# Reading a nanobody interface on a CULT domain, one substitution at a time

The target is a bacterial CULT domain-containing protein, shown here as a single chain: MLIAPNLSLAFLRPQHKKYSNEKLQSFIDVESKEKEAGSEDFILCRQCLQIVTNKAERIEVEGSHCHTFANPHGIIYDIGCFRSAAGCGHVGSYSYEFAWFKGFSWRIAVCKLCLTHLGWLFDSQSNKSFYGLILNRIIDSA

The binder is a nanobody (VHH), and its starting sequence is: QVQLVESGGGLVQAEGSLRLSCLVSGDVPSRNIMGWYRQAPGKQREFVARIMVGGELQYADSVRGRFTISKDNSKKTLYLQMGSLQPEDTAVYYCRLITGDIYWGQGTQVTVSS

The predicted pose of the binder on its target:
Amino acid sequence: MLIAPNLSLAFLRPQHKKYSNEKLQSFIDVESKEKEAGSEDFILCRQCLQIVTNKAERIEVEGSHCHTFANPHGIIYDIGCFRSAAGCGHVGSYSYEFAWFKGFSWRIAVCKLCLTHLGWLFDSQSNKSFYGLILNRIIDSA
Amino acid sequence: QVQLVESGGGLVQAEGSLRLSCLVSGDVPSRNIMGWYRQAPGKQREFVARIMVGGELQYADSVRGRFTISKDNSKKTLYLQMGSLQPEDTAVYYCRLITGDIYWGQGTQVTVSS
């Protein structure tokens, strides 16, 4: 389900709340995967085709790349976890509210070009971070 | 409904050349990504070349310097000029379009004899 354009970004904007309760390195398992030869495997914004990240940036968090979460309004998101997403911009301040990943604050992540809500940047006090990207709002260009 | 139809394949001697065409029909947004992929018997489909949004050209290392991708927007046609063909280039070649979804053509056979 997409966040509708008429849904205010303030609705997703975090209230700043800072706690230091932390299990950083047990949360993020990073596996090296060999890429298939001969191509760049881009991950694109579905709306405008901006390159957001690539398959080499996929990571597992808490033992899985894919996660299904509900926000407080009952909207279900299927997300994939990525080490980085250079094609994203960010909106608002960090929040710990609705913390899907314990020990991480989050900010709204949007496509740099078209501003579509693509997911969240999750950040910890130990300067570890990752992106949760909404899978039905990106295209895996395999 | 978007459709992609490849043509221009065939049998060619090693070191020969072929030009593949992909005709796009239907309503296609101007922002798109088009490219060529290929699949040899018993192998996985692999990337050959593509034109990114904004016109950047990308090539697989195995074809760089031998193949040239181009398109003609007025004719709604994507091209692949293949030169210095080798038996290892034998495959079915597929046109691909990304716009909001991914679309594939049915492919055209290229066979390079030694």
């Amino acid at each position: 389900m997409l966040i509708a354009p008429n849904l205010s970004l303030a609705f997703l904007r975090p209230q700043h709340k800072k706690y230091s309760n932390e299990k950083l390195q047990s949360f993020i398992d990073v596996e090296s995967k060999e890429k298939e030869a001969g191509s760049e495997d881009f991950i694109l914004c579905r709306q405008c085709l901006q390159i957001v990240t690539n398959k080499a940036e996929r990571i597992e968090v808490e033992g899985s790349h894919c996660h299904t979460f509900a926000n407080p309004h009952g909207i279900i998101y299927d997300i994939g976890c990525f080490r980085s997403a250079a094609g994203c911009g960010h909106v608002g301040s960090y929040s710990y509210e609705f913390a899907w990943f314990k020990g991480f604050s989050w900010r709204i992540a949007v496509c740099k070009l078209c501003l579509t809500h693509l997911g969240w940047l999750f950040d910890s006090q130990s300067n570890k971070s990752f992106y949760g990207l909404i899978l039905n709002r990106i295209i895996d260009s395999a | 409904q978007v459709q992609l139809v490849e043509s221009g394949g065939g049998l060619v001697q090693a070191e020969g050349s072929l030009r593949l065409s992909c005709l796009v029909s239907g309503d296609v947004p101007s922002r798109n990504i088009m490219g060529w992929y290929r699949q040899a018997p018993g192998k996985q489909r692999e990337f050959v070349a593509r034109i990114m949004v904004g016109g950047e050209l990308q090539y697989a290392d195995s074809v760089r310097g031998r193949f040239t991708i181009s398109k003609d927007n007025s004719k709604k046609t994507l091209y692949l000029q293949m030169g210095s063909l080798q038996p290892e280039d034998t495959a079915v070649y597929y046109c691909r379009l990304i716009t909001g979804d991914i679309y594939w053509g049915q492919g055209t056979q290229v066979t390079v004899s030694s």

Residues are numbered sequentially along each chain as shown. Both the structures and the effects described here come from computation, not measurement, and real binding may turn out differently.

1. Arg31 sits in CDR1 of the binder. How does the R31I candidate compare with the running best, here the starting design, in predicted affinity for the target?

Result: It is predicted to match the running best closely, so the starting design stays in place. In that design, the Arg31 side chain hydrogen-bonds to the backbone of target Cys48. Ile31 gives up this bond and instead rests against Cys48 and Leu49, two loop residues of the target. Elsewhere, the salt bridge between binder Asp101 and target Arg46 disappears from the model. A plausible reading is that greasy contact with Leu49 makes up for the lost polar contacts, leaving the balance roughly even.

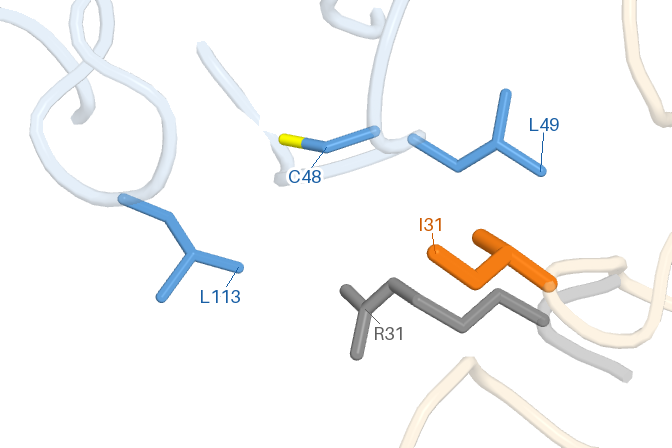
Close-up of R31I, with the old side chain in gray, the new one in orange and target residues Cys48, Leu49 and Leu113 in blue. Here and below, any dashes link polar atoms that lie close in one sampled model; only those that persist from model to model count as bonds in the text.

2. Ile102 lies in CDR3. Is the I102P candidate predicted to be a poorer binder of the target than the running best?

Result: Yes, a poorer binder is predicted, and I102P is not kept. Ile102 packs against Ile139, a residue in one of the target's strands. The model does not place Pro102 with any confidence, so no replacement contact can be read from it. Proline is smaller than isoleucine and its ring is rigid, so it probably covers the greasy Ile139 surface less well.

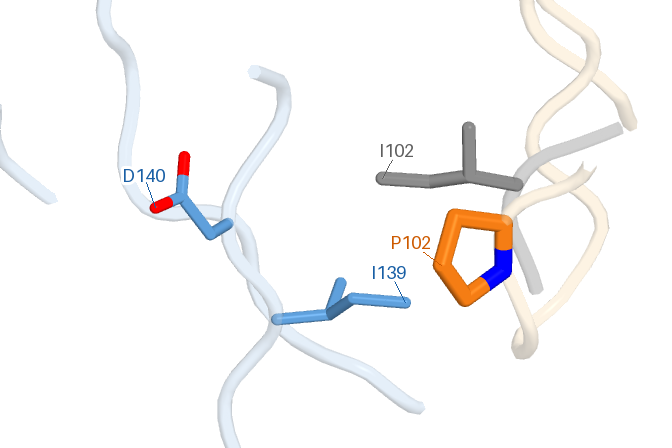
Close-up of I102P, with target residues Ile139 and Asp140.

3. Met52 belongs to CDR2. Does M52T push the predicted affinity of the binder up or down?

Result: Down, according to the prediction, and the running best is unchanged. Met52 is a long, flexible, greasy side chain that packs on target Phe42, in a strand, and on Ile51, in a loop. Thr52 has no reliably modelled position, so its contacts are unknown. Threonine is shorter and more polar, which likely suits this hydrophobic pair less well than methionine does.

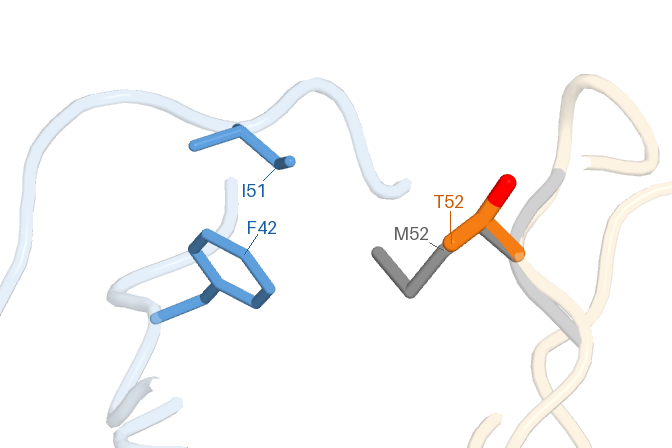
Close-up of M52T, the variant laid onto the earlier design's pose, with target residues Phe42 and Ile51.

4. Arg96 is at the start of CDR3. How does the R96W candidate compare with the running best in predicted affinity for the target?

Result: It is predicted to fall far short, and Arg96 is retained. The size of the drop is not obvious from the contacts, because Arg96 makes only slight contact with target Ser141 and Ala142 in this design. Trp96 cannot be placed confidently. One possibility is that a bulky, uncharged aromatic ring is hard to accommodate where a flexible, charged chain had been, but the model does not show this directly.

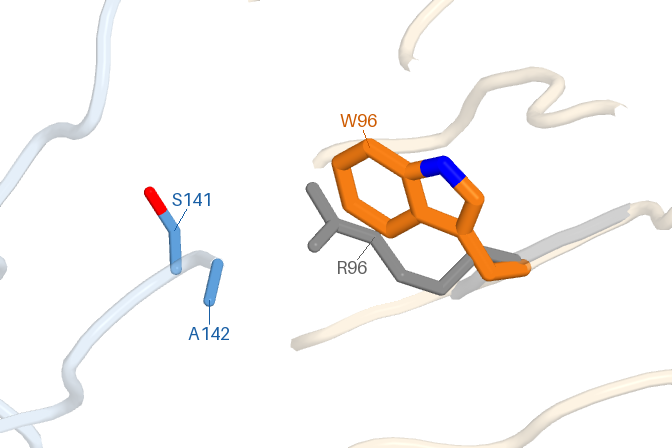
Close-up of R96W, the variant laid onto the earlier design's pose, with target residues Ser141 and Ala142.

5. Two positions change together here, Arg50 in CDR2 and Gly100 in CDR3. Is the R50S + G100E candidate predicted to be a poorer binder of the target than the running best?

Result: Yes, a much poorer binder is predicted, and neither substitution is carried forward. The Arg50 side chain hydrogen-bonds to the backbone of target Glu40 and also packs on Phe42. Gly100 contributes through its own backbone, which hydrogen-bonds to target Arg46. Neither Ser50 nor Glu100 has a trustworthy position in the model. Serine is too short to replace arginine's reach, which may account for part of the loss, but the pair was tested only together and the blame cannot be divided.

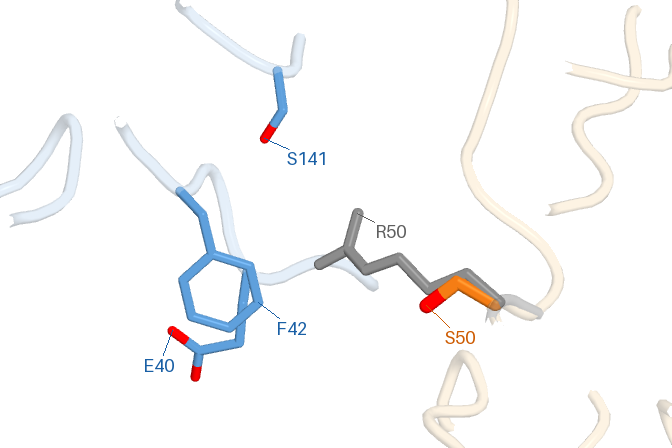
Close-up of R50S, the variant laid onto the earlier design's pose, with target residues Glu40, Phe42 and Ser141.

6. Position 102 in CDR3 is tried again, this time with a charged residue. Does I102K push the predicted affinity of the binder up or down?

Result: Up, according to the prediction, and I102K joins the running best. Ile102 packs only on target Ile139. Lys102 still packs there, and it adds a salt bridge with Asp140 and hydrogen bonds to the backbones of Asp140 and Ala142. Nearby, Arg50 gains hydrogen bonds to Ser141, and Arg96 gains one to the backbone of Ala142, while Ile98 loses its contact with Ile139. The likely reason is charge: a positive lysine complements the negative Asp140, while its carbon chain still covers Ile139.

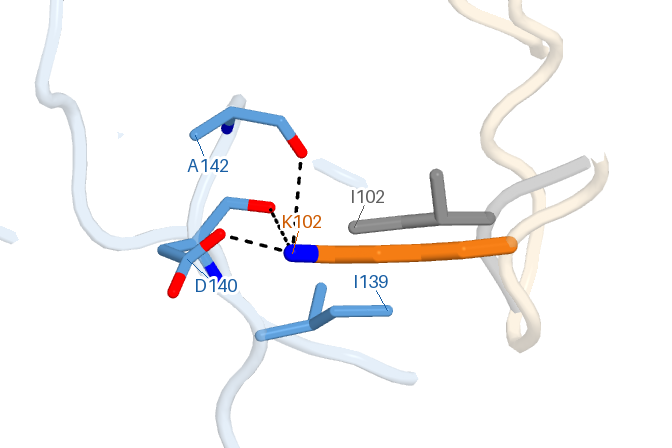
Close-up of I102K, with target residues Ile139, Asp140 and Ala142.

7. Thr99 is in the middle of CDR3. How does the T99Y candidate compare with the running best, now carrying Lys102, in predicted affinity for the target?

Result: It is predicted to fall short, so Thr99 stays. Thr99 only grazes target Arg46, Leu49 and Ile139. Tyr99 is much larger, yet it makes just a light contact with Leu49. The extra aromatic surface therefore finds no useful partner in the model. These small changes do not fully explain the decline, and the cause is best left open.

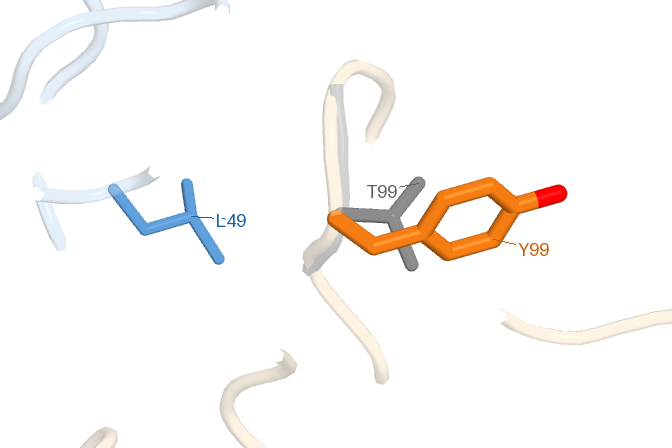
Close-up of T99Y, the old binder laid onto the new pose, with target residue Leu49.

8. Gln58 is in CDR2, toward the edge of the interface. Is the Q58E candidate predicted to be a poorer binder of the target than the running best?

Result: No, a roughly equivalent binder is predicted, and Gln58 remains. Gln58 makes only marginal contact with target Phe42. Glu58 does much the same, with an equally faint touch on Ser39. The substitution introduces a negative charge, but that charge finds no positively charged partner in the model. With so little contact before or after, a near-tie is unsurprising.

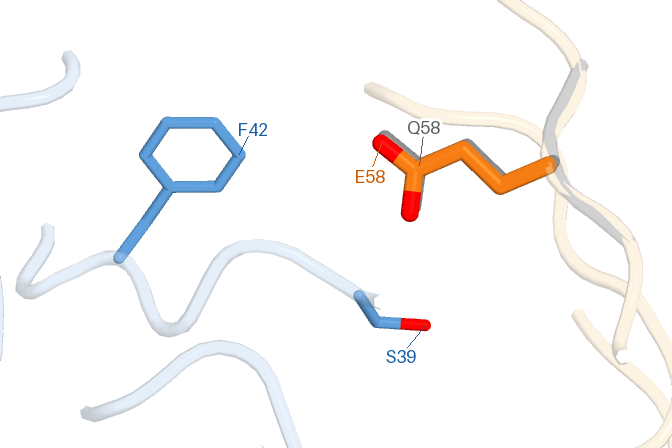
Close-up of Q58E, the old binder laid onto the new pose, with target residues Ser39 and Phe42.

9. Ile98 is another CDR3 residue. Does I98M push the predicted affinity of the binder up or down?

Result: Up, according to the prediction, and I98M is carried forward alongside I102K. In the running best, Ile98 packs only on target Ser141. Met98 keeps that contact and also reaches Leu44 and Ile139, both in strands. Arg96 gains a hydrogen bond to the backbone of Ser141, while Lys102 no longer packs on Asp140. Methionine is longer and more flexible than isoleucine, which probably lets it cover more of this greasy patch.

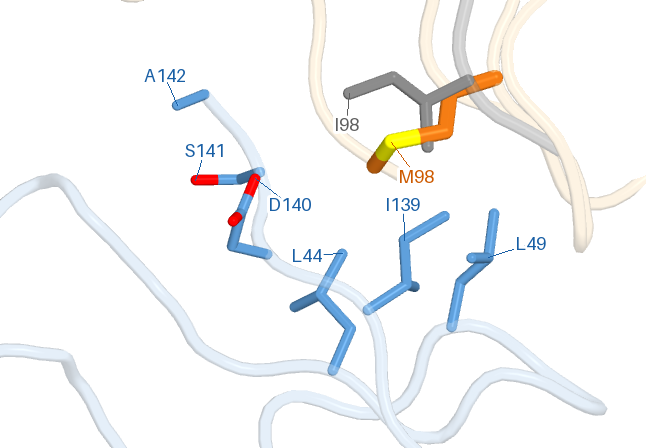
Close-up of I98M, with target residues Leu44, Leu49, Ile139, Asp140, Ser141 and Ala142.

10. Ile33 in CDR1 and Arg50 in CDR2 change together. How does the I33S + R50G candidate compare with the running best in predicted affinity for the target?

Result: It is predicted to fall far short, and both original residues stay. Ile33 packs on target Leu49. Arg50 hydrogen-bonds to the backbones of Glu40 and Ser141, and to the side chain of Ser141. The model gives no dependable position for Ser33 or Gly50. The pair exchanges a greasy side chain for a small polar one and removes a long charged side chain altogether, so losses on both counts are likely. Their separate shares remain unknown.

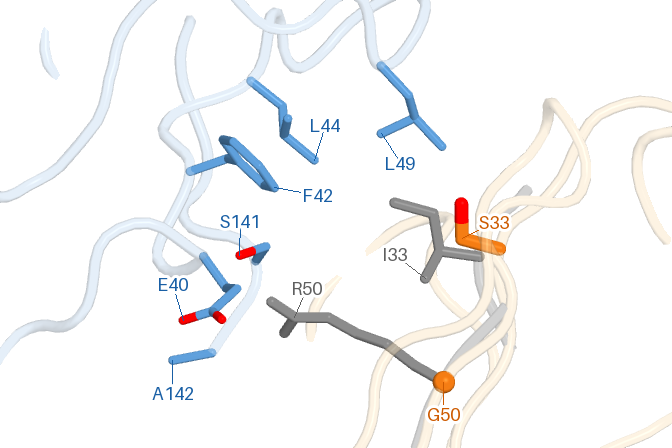
Close-up of I33S and R50G, the variant laid onto the earlier design's pose, with target residues Glu40, Phe42, Leu44, Leu49, Ser141 and Ala142.

11. Position 98 now receives an aromatic residue. Is the M98Y candidate predicted to be a poorer binder of the target than the running best?

Result: Yes, a much poorer binder is predicted, and Met98 is kept. Met98 packs on target Leu44, Ile139 and Ser141. Tyr98 is left without a settled position in the model, so none of those contacts can be counted on. Tyrosine is bulkier, stiffer and more polar than methionine, which may make it a poor match for the same surface.

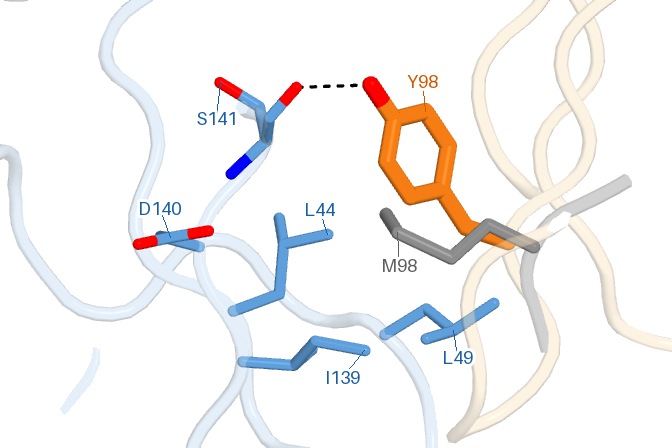
Close-up of M98Y, with target residues Leu44, Leu49, Ile139, Asp140 and Ser141.

12. Two CDR3 positions change at once, Arg96 and Gly100. Does R96G + G100A push the predicted affinity of the binder up or down?

Result: Down, and by a large margin, according to the prediction, so neither substitution is kept. The Arg96 side chain hydrogen-bonds to the backbones of target Ser141 and Ala142, whereas Gly96 has no lasting contact with the target. Ala100 retains the backbone hydrogen bond to Arg46 that Gly100 made, and Met98 gains contact with Leu49. The visible loss is at position 96, where glycine has no side chain to offer. That makes it the likelier source of the decline, although the two substitutions were not separated.

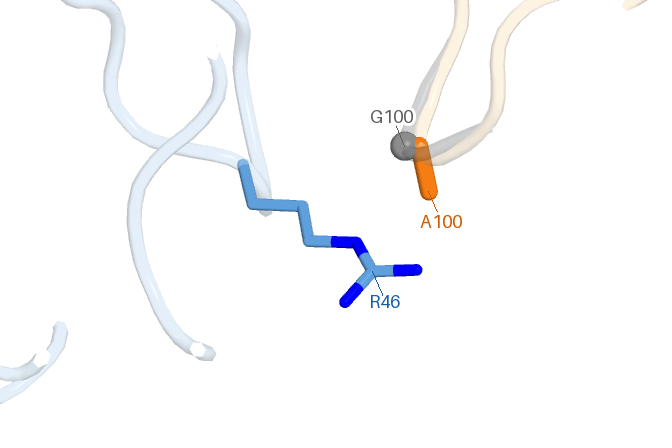
Close-up of G100A, with target residue Arg46.

13. Position 58 in CDR2 is revisited together with position 100 in CDR3. How does the Q58R + G100S candidate compare with the running best in predicted affinity for the target?

Result: It is predicted to outperform the running best, and both substitutions are carried forward. Gln58 only brushes target Phe42. Arg58 packs on both Glu40 and Phe42 and forms a salt bridge with Glu40. Ser100 keeps the backbone hydrogen bond to Arg46. Arg50 also gains a salt bridge with Glu40 but gives up its hydrogen bonds to Ser141. Opposite charges at Arg58 and Glu40 offer a natural explanation, but because the two substitutions arrived together, the credit stays shared.

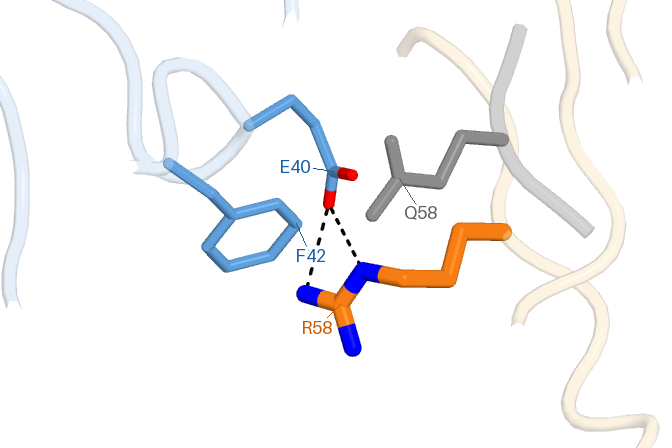
Close-up of Q58R, with target residues Glu40 and Phe42.

14. Asp101 is in CDR3. Is the D101F candidate predicted to be a poorer binder of the target than the running best?

Result: No, an equivalent binder is predicted, and Asp101 stays. Asp101 forms a salt bridge with target Arg46, while Phe101 has no steady contact with the target. Losing a salt bridge might be expected to cost more. Its contribution appears small in this model, perhaps because the backbone of Ser100 still engages Arg46.

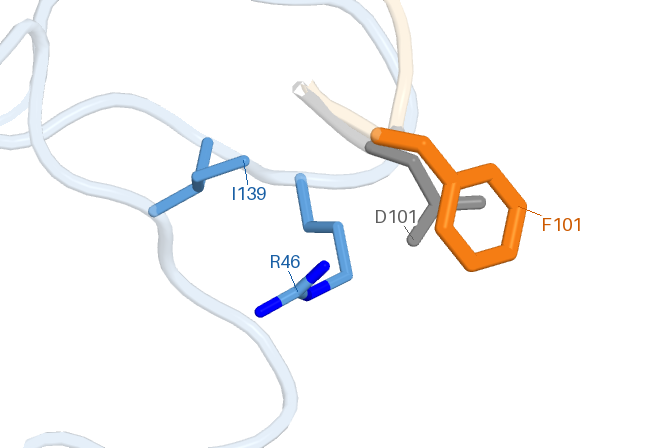
Close-up of D101F, with target residues Arg46 and Ile139.

15. Position 98 returns to its original residue, now in the improved background. Does M98I push the predicted affinity of the binder up or down?

Result: Down, according to the prediction, so Met98 is retained. Met98 packs on target Leu44, Ile139 and Ser141, but Ile98 holds only Ser141. The hydrogen bond from Arg96 to the backbone of Ser141 goes as well. This is the reverse of the earlier I98M exchange, and it fits the same inference: the shorter, branched side chain covers less of the patch.

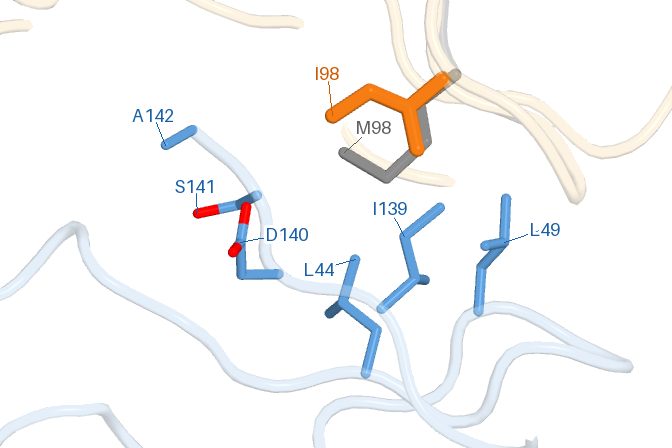
Close-up of M98I, with target residues Leu44, Leu49, Ile139, Asp140, Ser141 and Ala142.

16. Arg96 is exchanged once more, for a different aromatic residue. How does the R96Y candidate compare with the running best in predicted affinity for the target?

Result: It is predicted to fall short, and Arg96 stays. Arg96 hydrogen-bonds to the backbones of target Ser141 and Ala142. Tyr96 packs on Ala142 instead, and binder Trp104 joins it there, but Lys102 loses its own hydrogen bond to the Ala142 backbone. The added packing apparently does not repay the lost polar contacts.

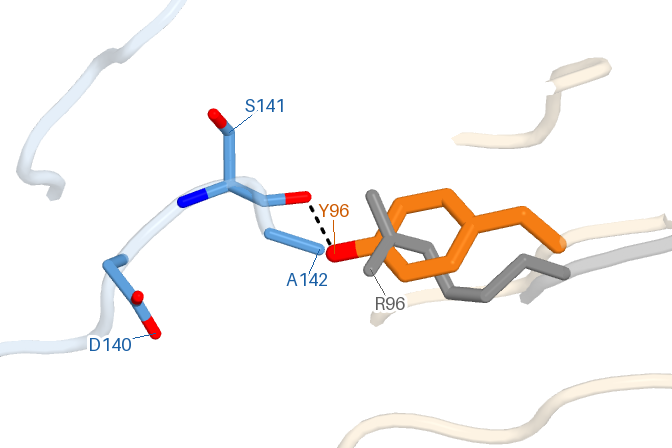
Close-up of R96Y, with target residues Asp140, Ser141 and Ala142.

The overall best is the design carrying I102K, I98M, Q58R and G100S, predicted to bind far better than the starting design: QVQLVESGGGLVQAEGSLRLSCLVSGDVPSRNIMGWYRQAPGKQREFVARIMVGGELRYADSVRGRFTISKDNSKKTLYLQMGSLQPEDTAVYYCRLMTSDKYWGQGTQVTVSS

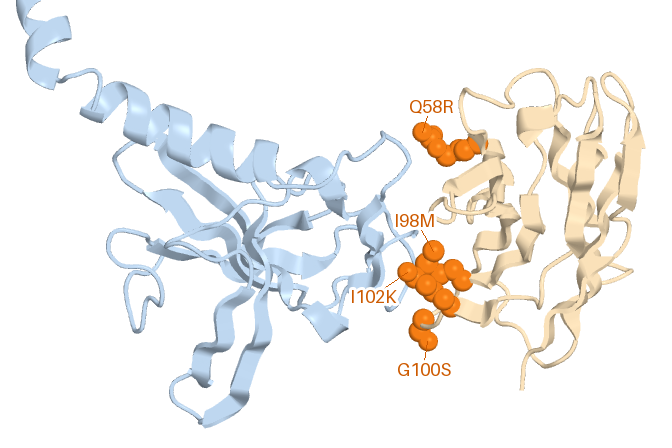
The whole final complex, with the target in pale blue, the binder in pale orange and the side chains that differ from the start as orange spheres.

Taken together, the predictions favor a binder that combines greasy contacts with well-placed positive charge. At position 102, they favor a long, positively charged side chain that can cover Ile139 and pair with Asp140; lysine does both, and proline fares worse than the original isoleucine. At position 98, they favor a flexible, greasy side chain that spans Leu44 and Ile139. Methionine is preferred to isoleucine in both directions of the exchange, and tyrosine is best avoided.

At position 96, the predictions favor keeping arginine for the backbones of Ser141 and Ala142, since both aromatic replacements lose ground. Glycine also appears unsuitable, though it was tried only alongside G100A. In CDR2, Met52 suits Phe42 and Ile51 better than threonine does. Arginine at positions 50 and 58 complements the negative Glu40. The evidence there is less direct, because Arg50 was replaced only in pairs and Q58R arrived with G100S. Ile33 likewise looks worth keeping against Leu44 and Leu49, with the same caution.

Some positions seem more forgiving. R31I and D101F are both close to neutral, so the polar contacts they remove appear to matter little in the model. At position 100, the useful feature is the backbone hydrogen bond to Arg46, which alanine and serine both preserve; glutamate was part of a pair that did badly. The things to avoid are extra aromatic bulk in CDR3 at positions 96, 98 and 99, and short side chains where a long one is already reaching the target.